Side-chain changes in a nanobody designed against a Listeria DUF1433 protein

The target was a DUF1433 domain-containing protein from Listeria, possibly a single domain of it. The site comprised helical surfaces bearing both charged and nonpolar side chains, a short strand and adjoining loops. The binder was a 113-residue nanobody. All structures and binding effects came from computation rather than measurement.

Target sequence: MKHLENRALFNEQKEKVTLYLKHNIPDFKTVTFTNEEFNPIGISIDGYINTDKNLSFTAGKDVKIFSCSDELDKMFKEPRKGYDEILSGLKSYED

Starting binder: EVQLVESGGGVVQPGGSLRLSCVASRIIFSLRPMAWYRQTPGNQRDWLATIFNDDSAYYADSVKGRFTVSRDNAKNTVYLQMNSLRPEDTALYYCRDSIKGYWGQGTLVTVSS

Predicted complex (target, then binder):
């Protein structure tokens, strides 16, 4: 079983996008993922928030790239935190 | 080492309900987002839900309206209430520490008539 777990990729990208949205968008209430592609060149996750298809986004692997509609862009608190910065802050709870 | 222990799985008929529990040890549970995943044979582990320290919860479309995640910080426990169960919900269910990526051993849910 251990080698199967190492072979079988688990898809955590939706969770990572959800963490990113939660920490950057004060009015974030729901997320809907509409497409997810995995290939050797890259990973792309599409979706929208708050049941409003105009609040749309596309995220790359580990949220290293995040693009969104103008309407969603206006909902971000500034300055935005990158996914790696969010993760580091949450990990420091154990320090 | 963090330990996550899922329980509450079992066999139910379609339309039935189950409540899964995940007890966490050796972490600051009240500060940690926690997630549920499931896995069917031959497939990746699929994200189902994440609950944050402020009790806000976010769901995959496949389970919205049927599953509810909640937490009890005093008991270091996260729950997954599963209603209106369908045969396609048959899977091994895992909880996860979303930040450190730790997994429990899983609890099996079988939905069959």

Numbering runs sequentially along each chain and follows no antibody scheme. Initially, the binder's CDR2 loop lay around target Lys22, its CDR3 reached from target Glu12 and Glu15 to the C-terminal region, and its CDR1 met the target's tail. Framework residues also took part. Each trial changed the incumbent, the best design up to that point, and was compared with it.

Trial 1. Lys100→Leu replaced a CDR3 residue that formed a salt bridge with target Glu94. With this change, predicted binding went up. Leu100 rested against target Lys91, while binder Leu31 lost contact with target Tyr93. Leucine may have suited the hydrocarbon stem of Lys91 and removed a positive charge from its vicinity. The variant became the incumbent.

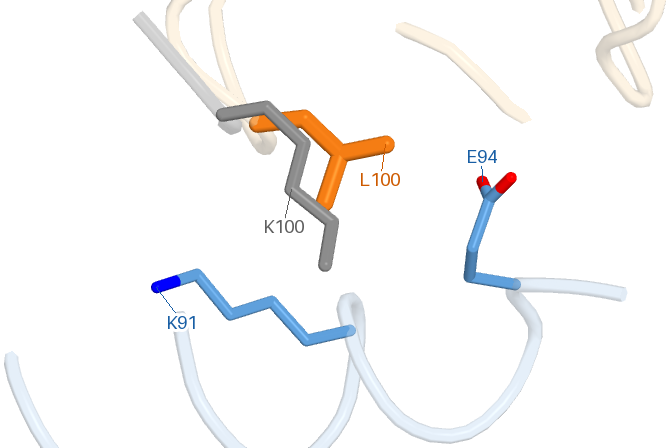
Lys100→Leu is shown with target Lys91 and Glu94, the old side chain in gray, the new one in orange and target residues in blue. Throughout, dashed lines are the polar contacts of just the one model drawn; the text follows the consensus of the predictions, so the two can differ.

Trial 2. Ser56→Glu + Ser98→Asp altered a CDR2 serine hydrogen-bonded to target Lys22 and a CDR3 serine hydrogen-bonded to target Glu15. The variant was predicted to bind far less tightly than the incumbent. It could not be placed reliably on the target. Repulsion between Asp98 and Glu15 was a plausible cause, although the two changes were not separated.

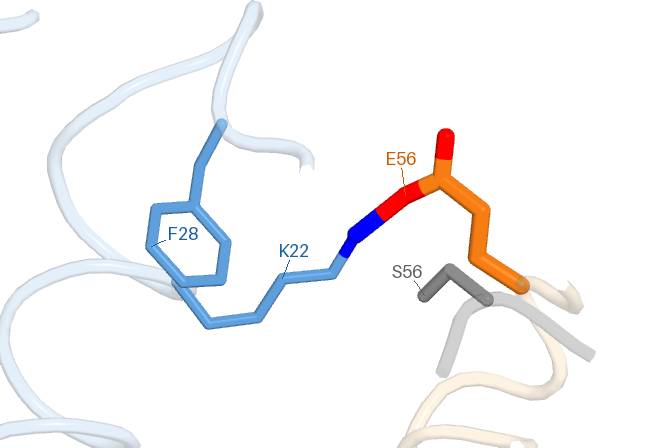
Ser56→Glu is shown with target Lys22 and Phe28.

Trial 3. Phe52→Met + Arg96→Ile replaced a CDR2 ring lying against target Thr18, Leu19 and Lys22, and a CDR3 arginine salt-bridged to target Glu12 and Glu15. The computed comparison strongly favored the incumbent. No dependable binding arrangement emerged. Isoleucine could not pair with the glutamates and methionine lacked the ring's flat face, so either loss might have been responsible.

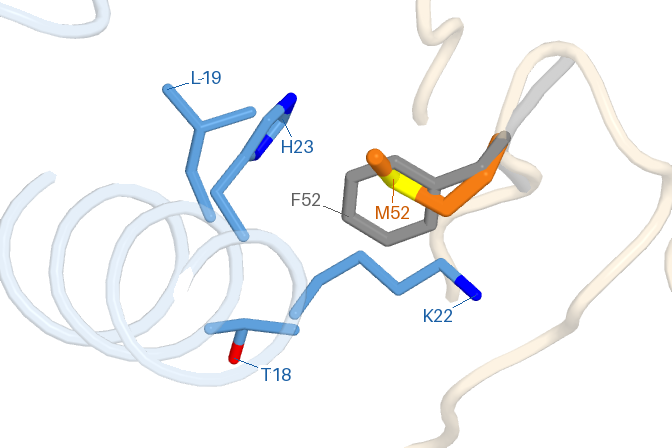
Phe52→Met is shown with target Thr18, Leu19, Lys22 and His23, the variant overlaid on the earlier design's pose.

Trial 4. Pro33→Val + Asp55→Gly + Ile99→Val involved all three loops. Pro33 grazed target Leu19, Asp55 had no stable partner, and Ile99 lay against target Leu87, Leu90 and Lys91. The modelled interface bound less well. Val33 settled against Leu19, Gly55 remained out of contact, and Val99 kept isoleucine's partners. These contacts did not explain the decline, though reduced bulk at 99 or a looser CDR2 might have contributed.

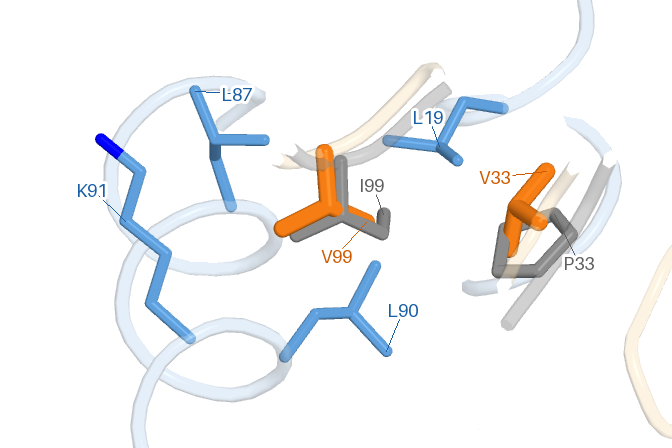
Ile99→Val and Pro33→Val are shown with target Leu19, Leu87, Leu90 and Lys91.

Trial 5. Ser56→Gly removed the CDR2 hydroxyl that hydrogen-bonded to target Lys22. The variant showed poorer predicted binding. Gly56 only brushed Lys22, and renewed contact between binder Leu31 and target Tyr93 did not compensate. This isolated change suggested that the serine's hydrogen bond was useful, although glycine may also have made the loop more flexible.

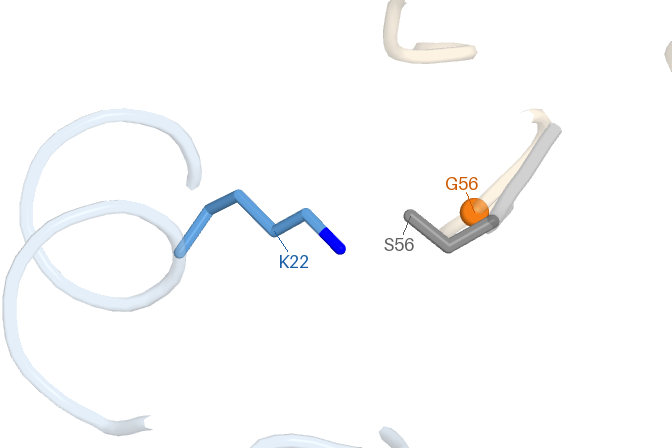
Ser56→Gly is shown with target Lys22.

Trial 6. Asp54→Glu lengthened the CDR2 side chain that formed a salt bridge with target Lys22. Engagement with the target was expected to be severely impaired. The binder's position became uncertain even though its charge was unchanged. The additional methylene probably misplaced the carboxylate or disturbed the turn, implying that geometry mattered here as well as charge.

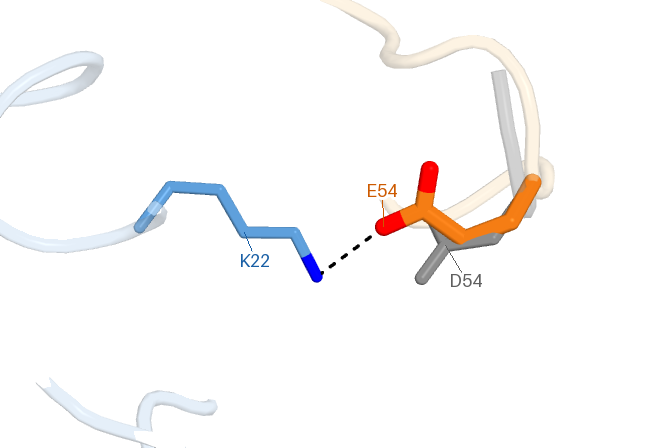
Asp54→Glu is shown with target Lys22.

Trial 7. Asp55→Gly + Leu100→Thr replaced a CDR2 residue with no lasting target contact and the CDR3 leucine resting on target Lys91. Predicted binding went down. Neither new residue held a contact. The lost packing was one possible cause, but Gly55 had now appeared in two unfavorable combinations, so an effect on CDR2 shape was also plausible.

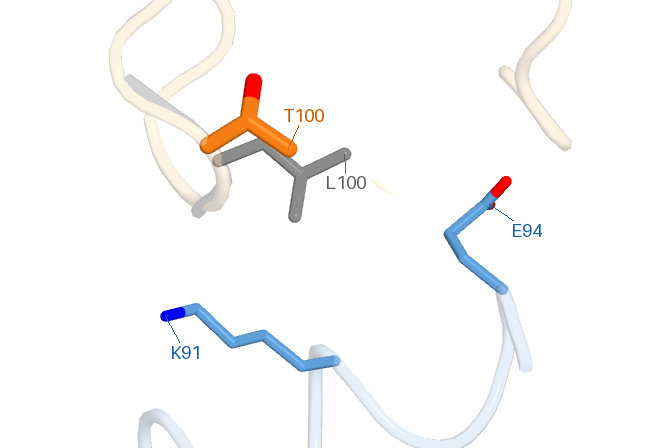
Leu100→Thr is shown with target Lys91 and Glu94.

Trial 8. Ser98→Leu exchanged the CDR3 hydrogen-bond partner of target Glu15 for a larger, nonpolar residue. The variant was computed to bind much less tightly. Its placement on the target was unreliable. Leucine could not donate a side-chain hydrogen bond and may have crowded the glutamate. Together with trial 2, this pointed to a preference for a small, uncharged donor.

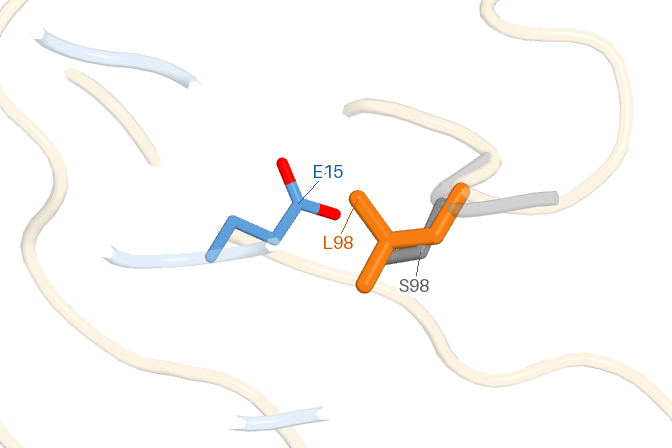
Ser98→Leu is shown with target Glu15, the variant overlaid on the earlier design's pose.

Trial 9. Ile28→Ala shortened a CDR1 residue that touched Asp95, the target's last residue. The predicted comparison was about even. Ala28 made no persistent contact, while binder Leu31 again met target Tyr93. Contact with a probably mobile chain end appeared to be worth little. The incumbent was retained.

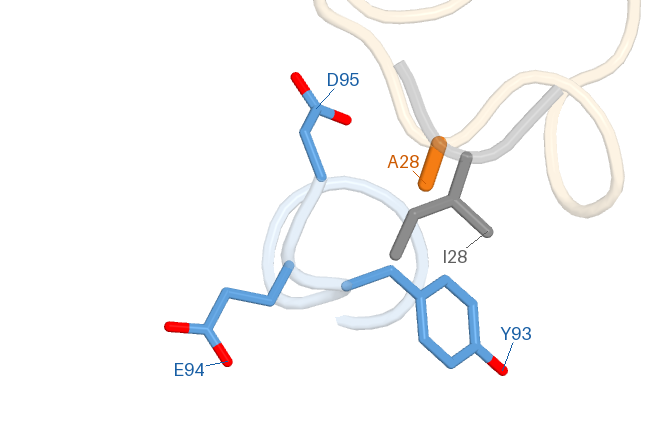
Ile28→Ala is shown with target Tyr93, Glu94 and Asp95.

Trial 10. Ile99→Pro + Leu100→Tyr changed adjacent CDR3 residues, the first lying against target Leu87, Leu90 and Lys91 and the second against Lys91. The modelled interface bound far worse. Pro99 retained only Leu90. Tyr100 lay on Lys91 and hydrogen-bonded to its backbone, and binder Pro33 reached target Leu90. These gains may have been outweighed by poorer coverage at 99 or by proline's constraint on the loop.

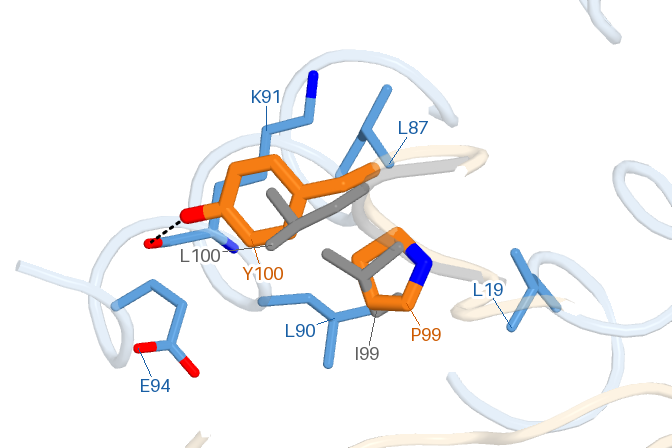
Ile99→Pro and Leu100→Tyr are shown with target Leu19, Leu87, Leu90, Lys91 and Glu94.

Trial 11. Arg32→His + Tyr59→Arg + Arg96→Thr affected the CDR1 salt bridge to target Glu94, a glancing CDR2 contact with target Val31, and the CDR3 salt bridges to target Glu12 and Glu15. The variant showed much poorer predicted binding. No trustworthy arrangement of the complex was obtained. Loss of the positive charges facing the glutamates was a likely factor, but no single change could be blamed.

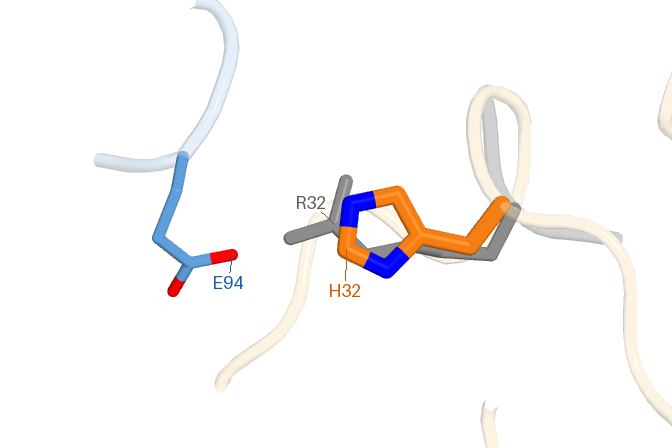
Arg32→His is shown with target Glu94, the variant overlaid on the earlier design's pose.

Trial 12. Tyr58→Met + Arg96→Asn again removed the arginine paired with target Glu12 and Glu15. It also removed a CDR2 tyrosine that lay across target Thr18, Lys22, Phe28, Lys29 and Thr30 and hydrogen-bonded to the Phe28 backbone. Predicted engagement was greatly impaired. The binder adopted a different pose, with Met58 against target Asp27 and Lys29 and Asn96 without a steady partner. One or both original residues probably helped set its orientation.

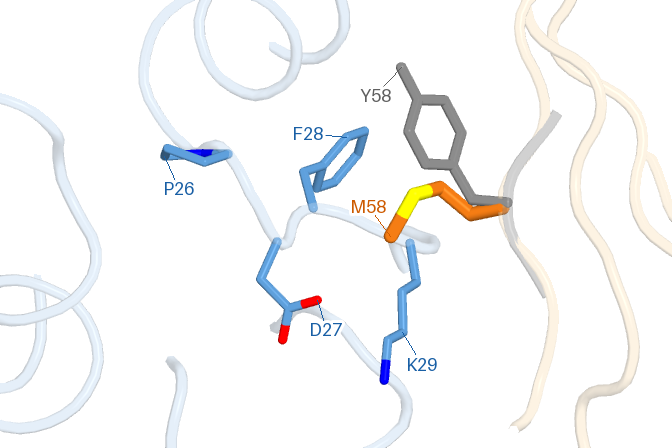
Tyr58→Met is shown with target Pro26, Asp27, Phe28 and Lys29, the old binder overlaid on the new pose.

Trial 13. Arg32→Tyr + Pro33→Leu replaced neighboring CDR1 residues, one salt-bridged to target Glu94 and the other in light contact with target Leu19. Computed binding fell sharply. The variant had no well-defined position on the target. A bulky ring beside an enlarged residue 33 may have crowded the interface or reshaped CDR1, but the cause was unresolved.

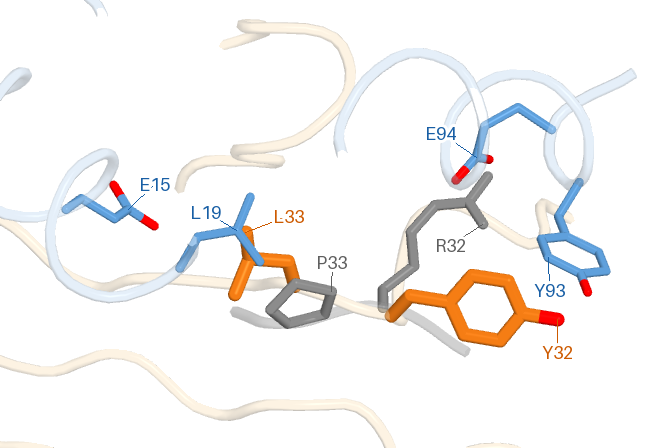
Arg32→Tyr and Pro33→Leu are shown with target Glu15, Leu19, Tyr93 and Glu94.

Trial 14. Arg32→Lys + Arg96→Lys exchanged the basic residues paired with target Glu94 and with target Glu12 and Glu15, respectively. The variant was predicted to bind more tightly. All these salt bridges persisted, Lys32 also lay against Glu94, and binder Gln44 left target Ala8. The slimmer lysines may have fitted better while preserving charge, though their separate effects were unknown. This variant became the incumbent.

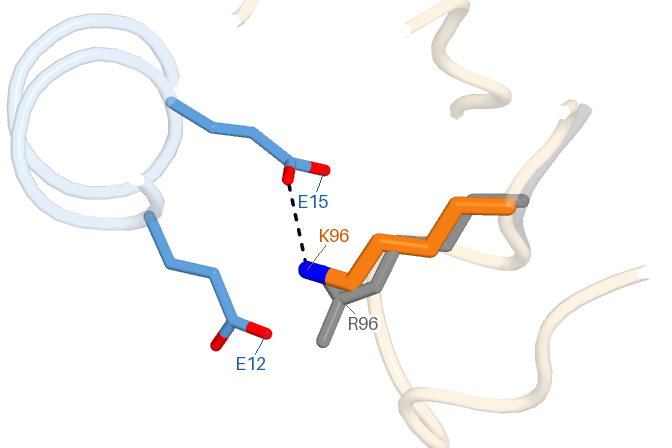
Arg96→Lys is shown with target Glu12 and Glu15.

Trial 15. Ile28→Val + Ile99→Tyr changed a CDR1 residue now touching target Glu94 and the CDR3 residue on target Leu87, Leu90 and Lys91. The prediction favored the incumbent by a wide margin. Val28 fell out of contact. Tyr99 kept isoleucine's partners and added Glu94, but binder Trp47 lost target Phe33. Since shortening residue 28 had been tolerated, the large ring was the likelier cause, perhaps by shifting the binder.

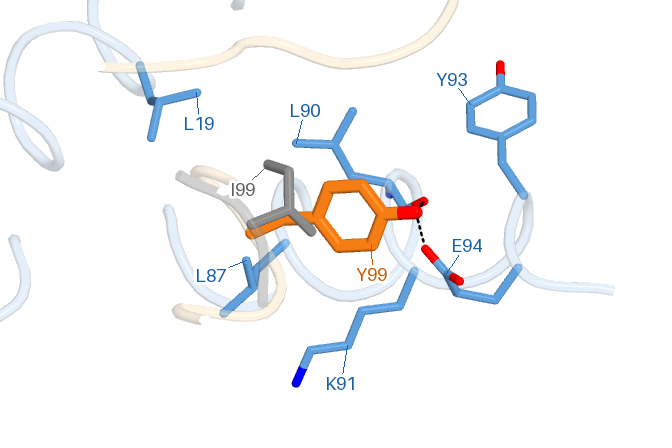
Ile99→Tyr is shown with target Leu19, Leu87, Leu90, Lys91, Tyr93 and Glu94.

Trial 16. Lys32→Arg + Lys96→Arg + Leu100→Thr reverted the lysines paired with the target glutamates and replaced the leucine lying on target Lys91 and Glu94. The interface was predicted to bind less well. Arg32 still bridged to Glu94, Arg96 bridged only to Glu15, and Thr100 merely skimmed Glu94. The result agreed with the preference for the lysine pair in trial 14, leaving threonine's share uncertain.

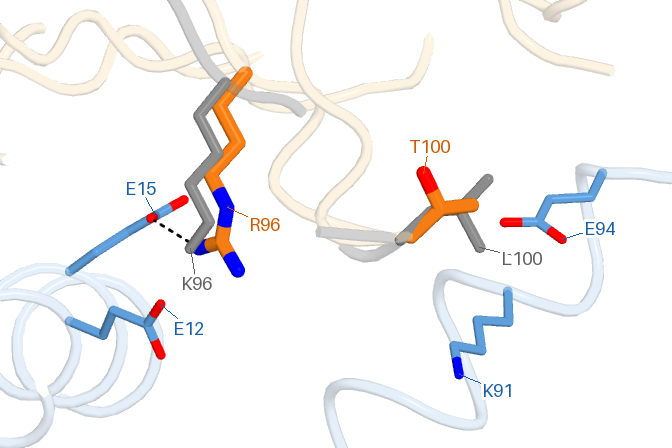
Lys96→Arg and Leu100→Thr are shown with target Glu12, Glu15, Lys91 and Glu94.

Trial 17. Tyr59→Arg replaced a CDR2 residue in marginal contact with target Val31. The variant showed weaker modelled binding. Arg59 found no stable partner, binder Gln44 lost target Asn11, and binder Ile28 gained target Tyr93. So little direct contact was lost at 59 that an indirect effect seemed likely, with the tyrosine perhaps supporting the binder's own structure.

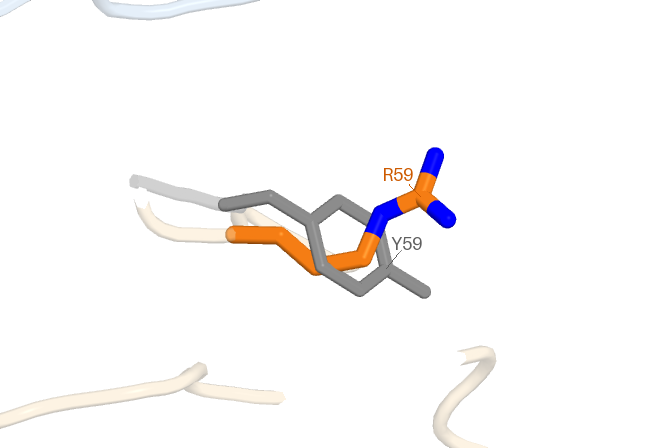
Tyr59→Arg is shown, with no target residue near enough to be drawn.

Trial 18. Pro33→Val + Asn53→Asp + Leu100→Thr changed a CDR1 residue grazing target Leu19, a CDR2 residue with no steady partner, and the CDR3 leucine on target Lys91 and Glu94. Predicted engagement was enhanced. Val33 lightly touched target Leu19 and Leu90, while Asp53 and Thr100 held no contacts. Binder Lys32 lost its salt bridge to Glu94, and binder Phe52 left target Thr18. The contacts did not account for the gain. Asp53 might have added longer-range attraction to target Lys22, but it was never tested alone, and Val33 and Thr100 had both appeared in unfavorable combinations. All three changes were carried forward.

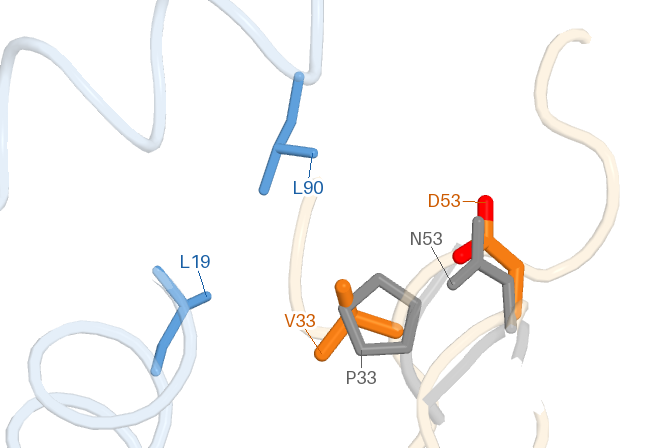
Pro33→Val and Asn53→Asp are shown with target Leu19 and Leu90.

The trial 18 variant was the best design overall. It differed from the start by Arg32→Lys + Pro33→Val + Asn53→Asp + Arg96→Lys + Lys100→Thr, and was predicted to bind far better, through a confidently modelled interface.

Final binder: EVQLVESGGGVVQPGGSLRLSCVASRIIFSLKVMAWYRQTPGNQRDWLATIFDDDSAYYADSVKGRFTVSRDNAKNTVYLQMNSLRPEDTALYYCKDSITGYWGQGTLVTVSS

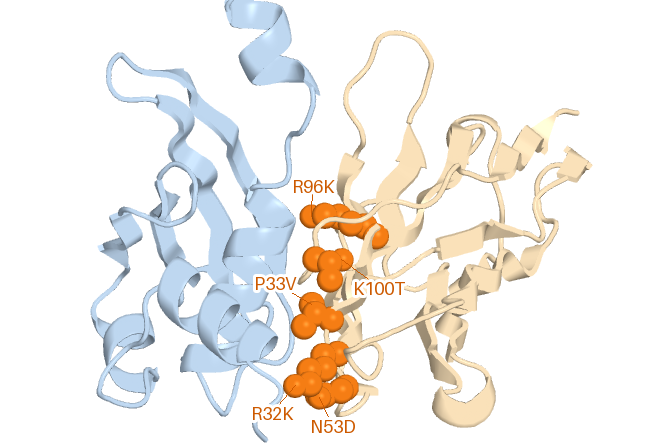
The final complex is shown with the target in pale blue, the binder in pale orange and side chains differing from the start as orange spheres.

The predictions favored a binder that met target Glu12 and Glu15 with a positive residue at 96 and a small hydrogen-bond donor, serine, at 98. Lysines at 32 and 96 were preferred to arginines as a pair. Around target Lys22, they favored the short acid Asp54 and the hydroxyl of Ser56, with the rings of Phe52 and Tyr58 covering the adjacent helix and loop. Target Leu90 and Lys91 were best served by a medium-sized branched residue, isoleucine, at 99. Binder framework residues Tyr37, Trp47, Asp61 and Lys64 contacted target Glu15 or the Val31–Phe33 strand, but were never varied. Contact with the target's tail through binder positions 28, 32 and 100 appeared dispensable.

The predictions argued against lengthening Asp54, removing the hydroxyl at 56, placing leucine at 98 or placing arginine at 59. With less certainty, because the changes came in combinations, they also disfavored a neutral residue at 96, an acid at 98, glycine at 55, valine, proline or tyrosine at 99, and loss of the rings at 52 and 58.